Study questions: a three-helix minibinder against SecD

The target is the preprotein translocase subunit SecD from Verrucomicrobiota, possibly one domain of it: MCGCFSKRCKTCQTLYQSRMTRVLATGLLLILVAPFAPAKSKHCTVRVHAQGNENDGSVFATPVTTPISGKNIFIEKIPAISEHDVSAYRPYAASDGSFGALLQLDDHGRLALDTLSVERRGGTLLVFINGRIITEFLVDRRVSDGQIFIASGLTAADIASMQKTWRQIDAKKRK
The starting minibinder, 64 residues long and the running best until a mutant replaces it: SAVRRRLERKRRALSDEEFQAEIEFHRGNAEFLRDLYRRTGNERIRAAYIDAVRSLAILLELGA

Predicted structure:
């Protein structure tokens, strides 16, 4: 009847033995009471800032250097899109050893990006992931599909934070 | 090449099971980027697709 005991003990052990234990949290488990305590990866933050106008003054615009083109521009301090507008993500391995991802926005984010891509044509959008400038997009067409493509520059920790925050876009196995 | 050397290190660092999962991850990436390029016509996505196919080909060689 020893099998009856696999109630909560094994479930707790299974949950705790996720890949997280390889981040060297194992020693703390032996000392601490509950495996539920450790905070794992943070939730992912996203900020998409539209290029602003230098003449708007420092109250409304911040100077930045774009990560790909190297241009010095001003961006609006209030982001146009945030992580709350993202519904799903699809990670991939970039050739430089970093990661990329496709972000799928929800309906509200999709409409915001659509409006932004019409109103800011000719300008640049900057994408911040977890507080870091990761990529830029020249707005050269209307974007109505709610998708933000990040070609590279993400770390494994960034991808882990995305996994914690959003669902992954369905794998092709189901297609 | 730098890409090949990185993937060779990954082959040596992973068990056979983990490496097969890595191949499947890269296979899915290539298929996803192909489909995305077909829908968008975006040249940056095309470039990413070409790179993904190259990486997958190297991984398949290393797993042979």
């Amino acid at each position: 009847m020893c099998g009856c005991f696999s109630k909560r003990c094994k479930t707790c052990q299974t949950l705790y033995q996720s890949r997280m234990t390889r981040v060297l949290a194992t020693g703390l488990l032996l000392i601490l009471v509950a495996p539920f305590a450790p905070a794992k990866s943070k939730h992912c933050t996203v900020r998409v800032h539209a290029q602003g106008n230098e003449n708007d003054g420092s109250v409304f615009a911040t100077p930045v250097t774009t990560p790909i083109s190297g241009k010095n521009i001003f961006i609006e301090k209030i982001p146009a899109i945030s992580e709350h507008d993202v519904s799903a993500y699809r990670p991939y391995a970039a050739s430089d050893g970093s990661f990329g991802a496709l972000l799928q926005l929800d309906d509200h984010g999709r409409l915001a990006l659509d409006t932004l891509s019409v109103e800011r044509r000719g300008g640049t959008l900057l994408v911040f992931i977890n507080g870091r400038i990761i990529t830029e997009f020249l707005v050269d067409r209307r974007v109505s599909d709610g998708q933000i493509f990040i070609a590279s520059g993400l770390t494994a920790a960034d991808i882990a934070s995305m996994q914690k925050t959003w669902r992954q876009i369905d794998a092709k196995k189901r297609k | 090449s730098a890409v090949r050397r990185r993937l060779e290190r990954k082959r040596r660092a992973l068990s056979d099971e983990e490496f097969q999962a890595e191949i499947e991850f890269h296979r899915g990436n290539a298929e996803f980027l192909r489909d995305l390029y077909r829908r968008t016509g975006n040249e940056r996505i095309r470039a990413a697709y070409i790179d993904a196919v190259r990486s997958l080909a190297i991984l398949l060689e290393l797993g042979a």
Every structure and every binding effect described here is computed; none has been measured.

Ile45 sits on helix 3 of the binder and packs against the target's Phe149, a strand residue. The mutation I45L keeps the side chain greasy and the same size but moves its branch point. How does the mutant compare with the running best?
Prediction: a loss. The model finds no pose it trusts for Leu45, so its new contacts cannot be read. One inference is that the shape of the side chain against Phe149 matters, since greasiness and size hardly change.

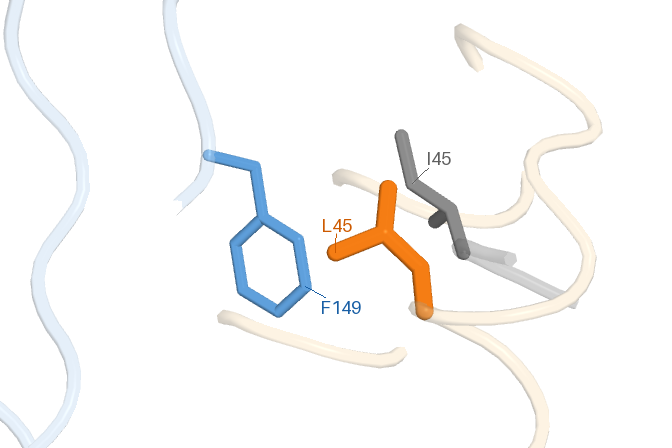
Close-up of I45L with the old side chain in gray, the new one in orange and the target's Phe149 in blue. Each close-up shows one of several predicted models, with close polar atoms joined by dashes; the text follows the consensus of the predictions, so the two can differ.

Arg44, next door on helix 3, packs on the target's Phe137. The mutation R44F swaps a long, charged side chain for an aromatic ring. Does ring against ring help?
Prediction: the modelled interface deteriorates. No reliable placement emerges for Phe44. Losing the positive charge near the target's Glu136 may be part of the cost, though this is only an inference.

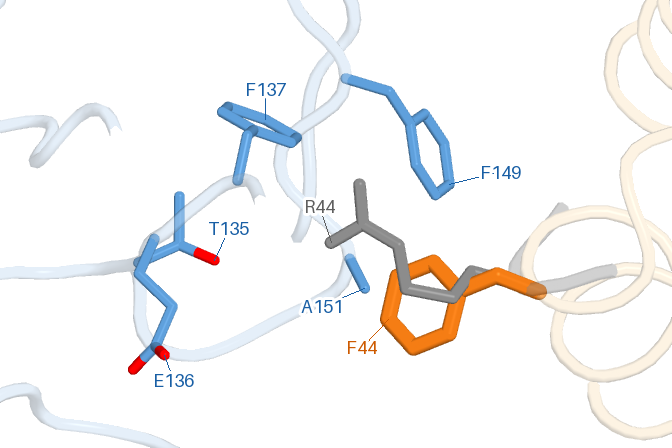
Close-up of R44F, laid onto the earlier design's pose, with the target's Glu136, Phe137 and Phe149.

Glu31 lies on helix 2 and has no lasting contact with the target. The mutation E31D shortens the side chain and keeps its negative charge. What follows?
Prediction: E31D is predicted to be tolerated, with no real change, and the running best stays. Asp31 makes no lasting contact either, which fits a position that contributes little directly.

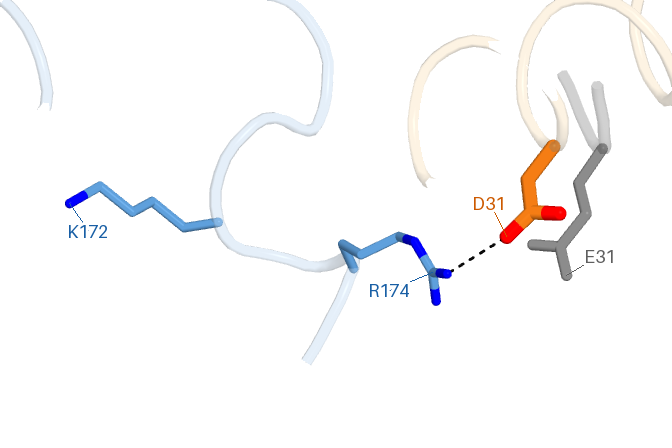
Close-up of E31D with the target's Lys172 and Arg174.

Arg39, also on helix 2, likewise holds no lasting contact with the target. The mutation R39K exchanges one positively charged side chain for another. Is there a difference?
Prediction: the effect is neutral, and the running best is kept. Lys39 has no steady partner on the target, and the charge is the same, so little is expected to change.

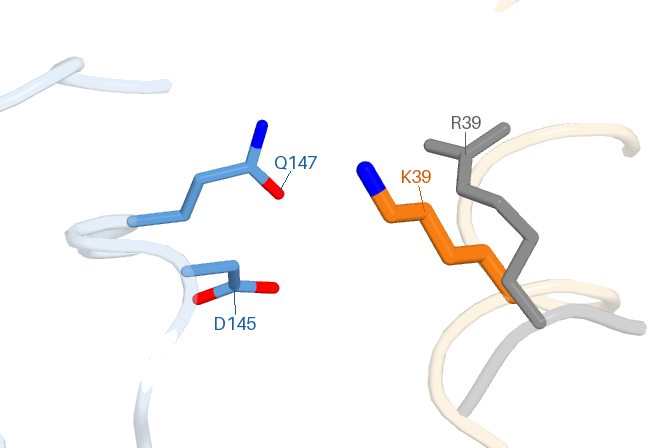
Close-up of R39K with the target's Asp145 and Gln147.

Leu36 on helix 2 packs on the target's Leu102, one greasy side chain against another. The mutation L36I keeps the atoms but moves the branch closer to the backbone. Is it an even trade?
Prediction: L36I is computed to be unfavorable. The model cannot settle Ile36 with confidence. Since size and greasiness are preserved, the altered shape is the likeliest explanation.

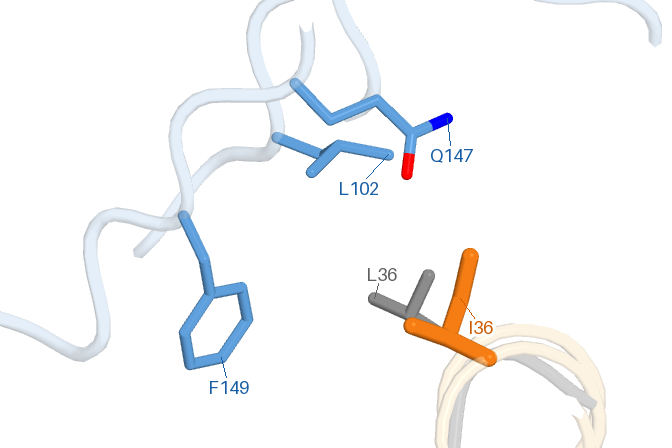
Close-up of L36I, laid onto the earlier design's pose, with the target's Leu102, Gln147 and Phe149.

Leu33, on helix 2, packs on two aromatic residues of the target, Tyr92 and Phe149. The mutation L33V leaves a smaller greasy side chain there. Is the smaller one enough?
Prediction: the effect is negative. No dependable pose comes back for Val33. A plausible reason is that the shorter side chain covers less of the two rings.

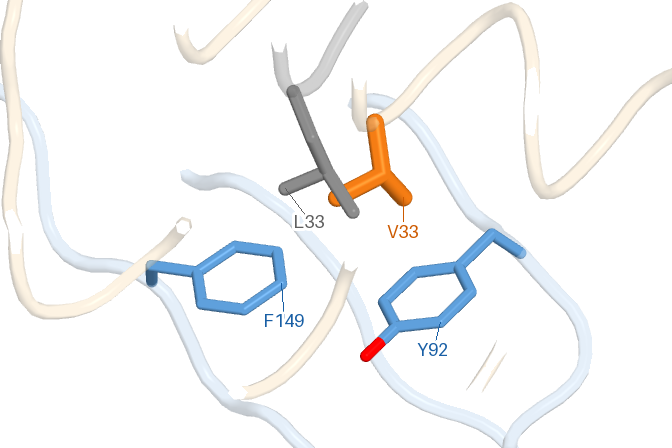
Close-up of L33V with the target's Tyr92 and Phe149.

Phe32 on helix 2 packs on the target's Arg90 and Leu102. The mutation F32Y keeps the aromatic ring and adds a polar hydroxyl. What does the hydroxyl do here?
Prediction: a loss against the running best. The contacts of Tyr32 stay unresolved, because the model is unsure of the pose. Perhaps a polar group is poorly matched to the greasy surroundings of Leu102.

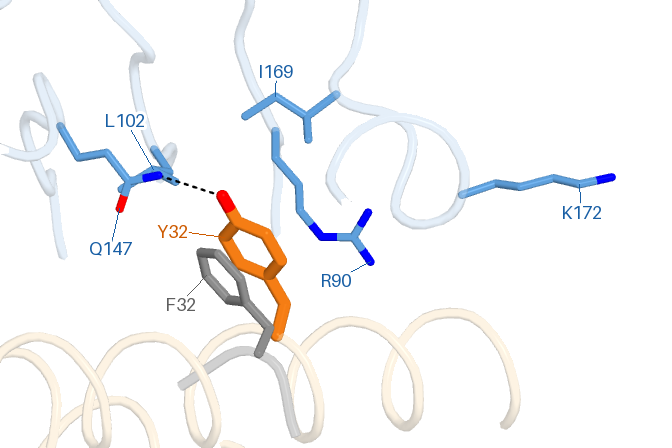
Close-up of F32Y with the target's Arg90, Leu102 and Gln147.

Back at Leu36, which packs on the target's Leu102, the mutation L36K brings in a long, positively charged side chain. The target's Asp145 is in the neighborhood. Does the charge pay?
Prediction: L36K is predicted to be damaging. Lys36 gets no trustworthy placement. With L36I also worse, the position appears to favor leucine itself; for lysine, placing a charge where a greasy contact was is the probable problem.

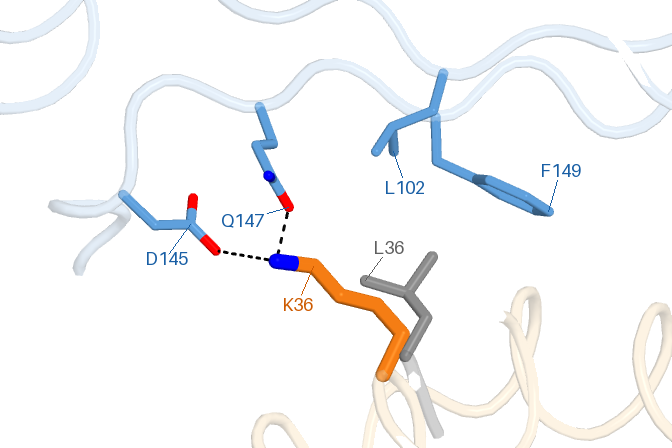
Close-up of L36K with the target's Leu102, Asp145 and Phe149.

Asp51 on helix 3 hydrogen-bonds to the target's Ser95, a loop residue, and packs against it. The mutation D51I replaces this small acid with a greasy, branched side chain. How much does that matter?
Prediction: a large loss. The model offers no confident arrangement for Ile51. Isoleucine's side chain cannot hydrogen-bond, so losing that link to Ser95 is the natural inference.

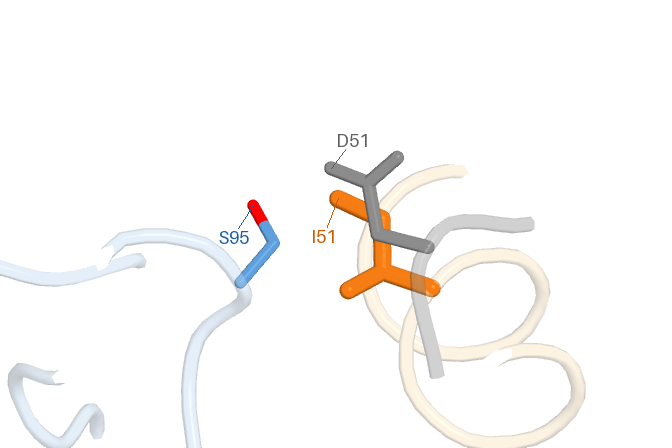
Close-up of D51I with the target's Ser95.

Arg6 on helix 1 uses its side chain to hydrogen-bond to the backbone of the target's Ser95, and it packs on Asp96 and Gly97. The mutation R6K retains the positive charge on a different end group. Is charge alone sufficient?
Prediction: the modelled interface deteriorates. Lys6 has no pose that can be relied on. Charge alone seems not to be enough, and arginine's larger end group, with more ways to hydrogen-bond, may be what is missed.

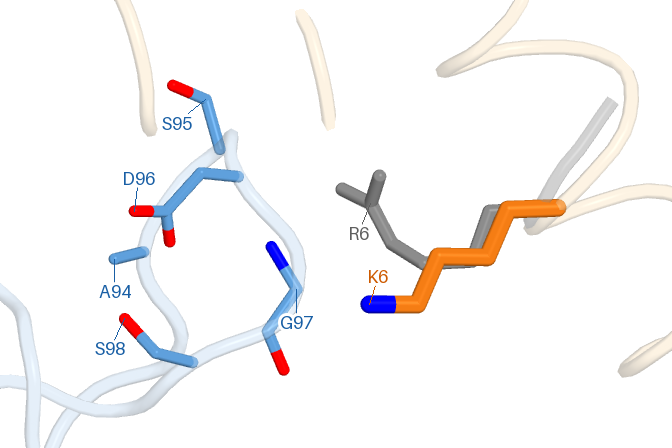
Close-up of R6K, laid onto the earlier design's pose, with the target's Ser95, Asp96 and Gly97.

Phe25 on helix 2 packs on the target's Tyr92, Ala93 and Phe99. The mutation F25Y adds a hydroxyl to the ring, the same exchange as F32Y seven residues further along the helix. Does it go the same way?
Prediction: a large gain, so F25Y is carried forward in the new running best. Oddly, Tyr25 makes only light contact with Pro91, Tyr92 and Ala93, less than Phe25 did. The listed contacts therefore do not explain the improvement.

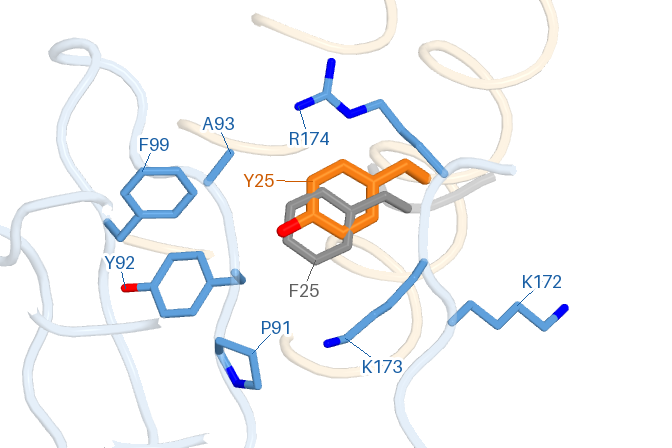
Close-up of F25Y with the target's Pro91, Tyr92, Ala93 and Phe99.

Three mutations now arrive together: A21E and E22L on helix 2, and I45V on helix 3. Ala21 grazes the target's Arg174, Glu22 has no lasting contact, and Ile45 packs on Phe149. What does the combined mutant do?
Prediction: a gain, and all three mutations join the running best. Glu21 and Leu22 have no steady partners on the target, while Val45 still packs on Phe149. The pose shifts, and the unchanged Arg44 now hydrogen-bonds to the backbone of the target's Glu136 and packs on Phe149. No mutant separates the three, so none can be credited alone.

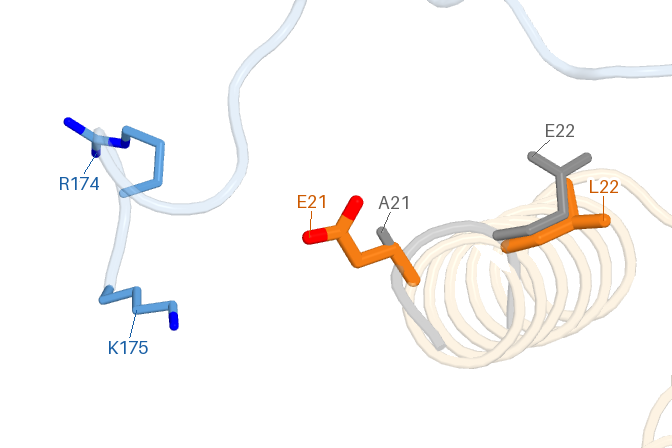
Close-up of A21E and E22L with the target's Arg174 and Lys175.

Asp51, which packs on the target's Ser95 in the running best, is changed again. The mutation D51E keeps the negative charge but lengthens the side chain. Can the longer acid take over?
Prediction: D51E is computed to be unfavorable. The pose shifts, and Glu51 only grazes Ser95. With D51I also worse, the likely reading is that both the acid and its short length suit this spot.

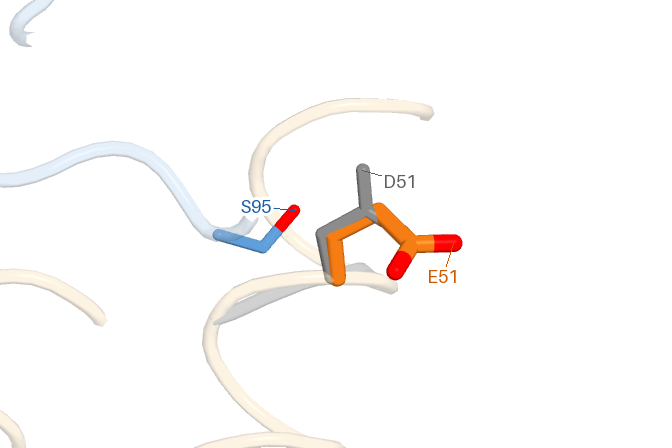
Close-up of D51E, with the old binder laid onto the new pose, and the target's Ser95.

Val3 on helix 1 packs on the target's Ser95. The mutation V3S trades a greasy side chain for a small polar one. Which does the loop prefer?
Prediction: neither, clearly; the effect is neutral and Val3 stays in the running best. The pose shifts, and Ser3 hydrogen-bonds to the backbone of Ser95. That new bond may roughly offset the packing that is given up.

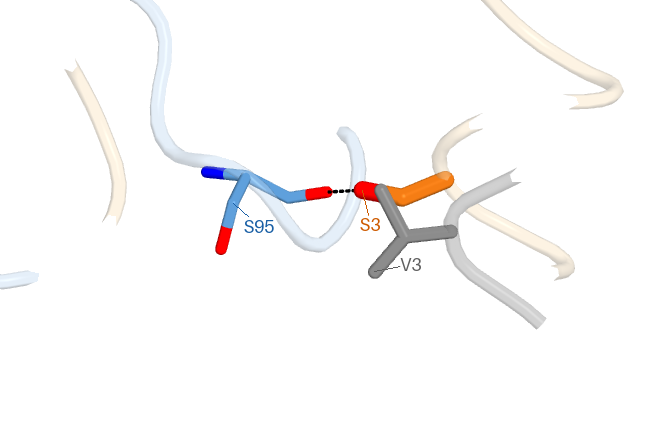
Close-up of V3S with the target's Ser95.

Arg6 hydrogen-bonds to the backbone of the target's Ser95 and packs on Asp96 and Gly97. The mutation R6D reverses its charge. What happens beside Asp96?
Prediction: a large loss. Asp6 keeps no lasting contact, the pose shifts, and Val3 no longer packs on Ser95. Two negative charges near each other would repel, which is a reasonable inference here.

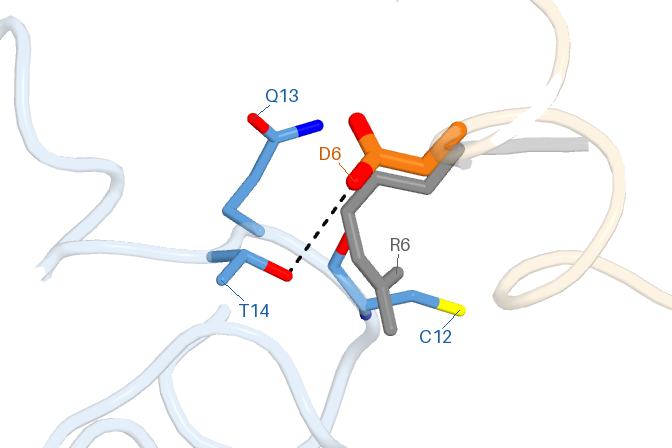
Close-up of R6D, with the old binder laid onto the new pose, and the target's Cys12, Gln13 and Thr14.

Tyr25, in light contact with the target's Pro91, Tyr92 and Ala93, is replaced through the mutation Y25R. Arginine is long, charged and not aromatic. Can it stand in for the ring?
Prediction: it is predicted to be badly damaging. Arg25 finds no steady partner, the pose moves, and Val3 loses its packing on Ser95. Losing the aromatic ring, gaining a positive charge, or both could be responsible.

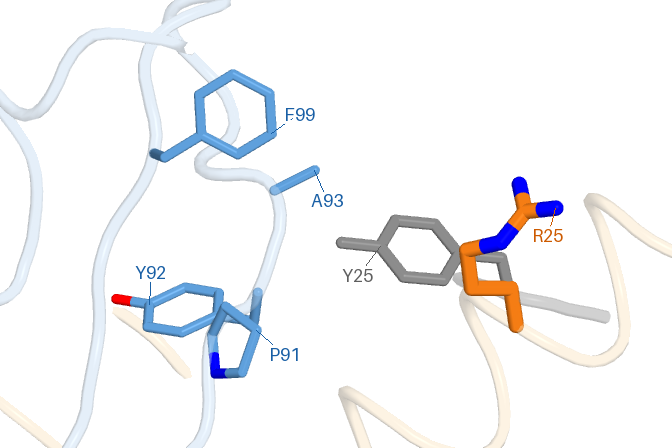
Close-up of Y25R with the target's Pro91, Tyr92, Ala93 and Phe99.

Ser55, on helix 3, just brushes the target's Ser95. The mutation S55M puts a long, greasy side chain in its place. Is there anything for it to reach?
Prediction: a gain, and S55M is carried forward. The pose shifts, and Met55 packs on both Ala94 and Ser95. The larger greasy side chain probably covers surface that serine left mostly open.

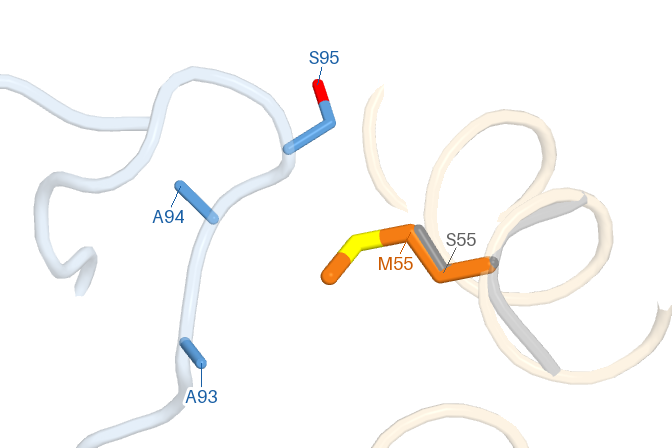
Close-up of S55M, with the old binder laid onto the new pose, and the target's Ala93, Ala94 and Ser95.

His26 on helix 2 lightly touches the target's Ala93. The mutation H26S shrinks it to a small polar side chain. Does so slight a contact count?
Prediction: the effect is negative, and His26 stays. Ser26 has no lasting contact. As the pose shifts, Tyr25 loses a hydrogen bond to the backbone of Ala93 and Met55 loses its packing on Ala94, so the damage seems to reach past position 26 itself.

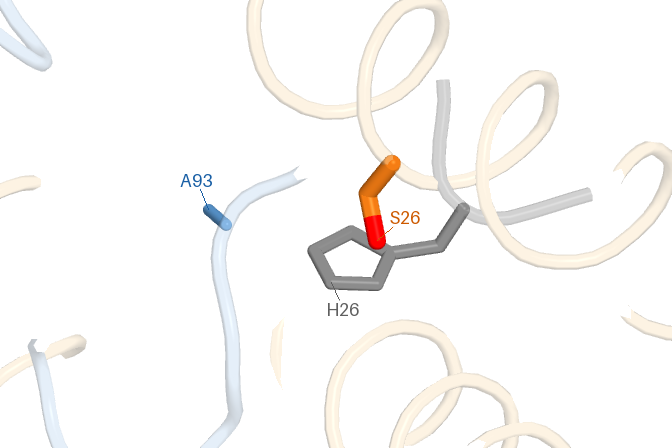
Close-up of H26S with the target's Ala93.

The overall best is therefore the mutant that carries F25Y, A21E, E22L, I45V and S55M, with a large predicted gain over the start: SAVRRRLERKRRALSDEEFQELIEYHRGNAEFLRDLYRRTGNERVRAAYIDAVRMLAILLELGA

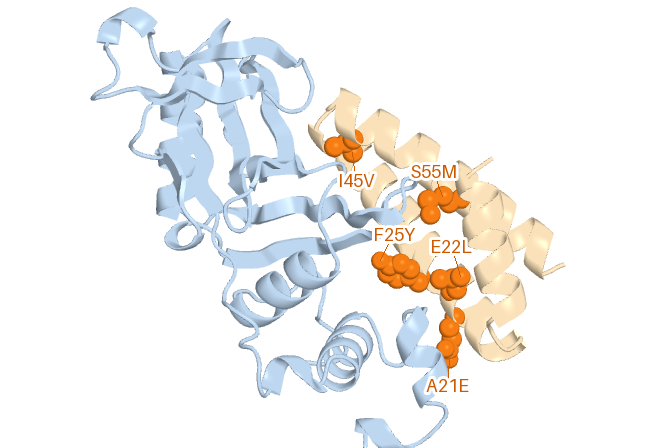
The whole final complex, with the target in pale blue, the binder in pale orange and the side chains that differ from the start as orange spheres.

What does this target want from a binder? The predictions favor greasy side chains on helix 2 facing the target's Tyr92, Leu102 and Phe149. Leucine is favored at 33 and 36, and phenylalanine at 32; the smaller, reshaped, charged or more polar replacements tried there all lose. Position 25 is different: tyrosine is favored over phenylalanine, and arginine is poor. In the final model Tyr25 hydrogen-bonds to the backbone of Ala93.

Around the loop at Ser95 and Asp96, the predictions favor arginine at 6, where neither lysine nor aspartate serves, and aspartate at 51, where neither glutamate nor isoleucine does. Methionine at 55 adds greasy cover beside them, while position 3 accepts valine or serine. Histidine at 26 is worth keeping despite its light touch.

On helix 3, arginine is favored over phenylalanine at 44. At 45, leucine loses to isoleucine in the starting design, while valine is known only as part of a winning trio, so its own merit stays open. Gly28, Asn29 and Ala48 also make contacts in the final model, but no mutant tests them. Changes at 31 and 39, away from steady contact, are expected to matter little. Above all, avoid negative charge at position 6, greasy replacements for Asp51, and positive charge at positions 25 and 36.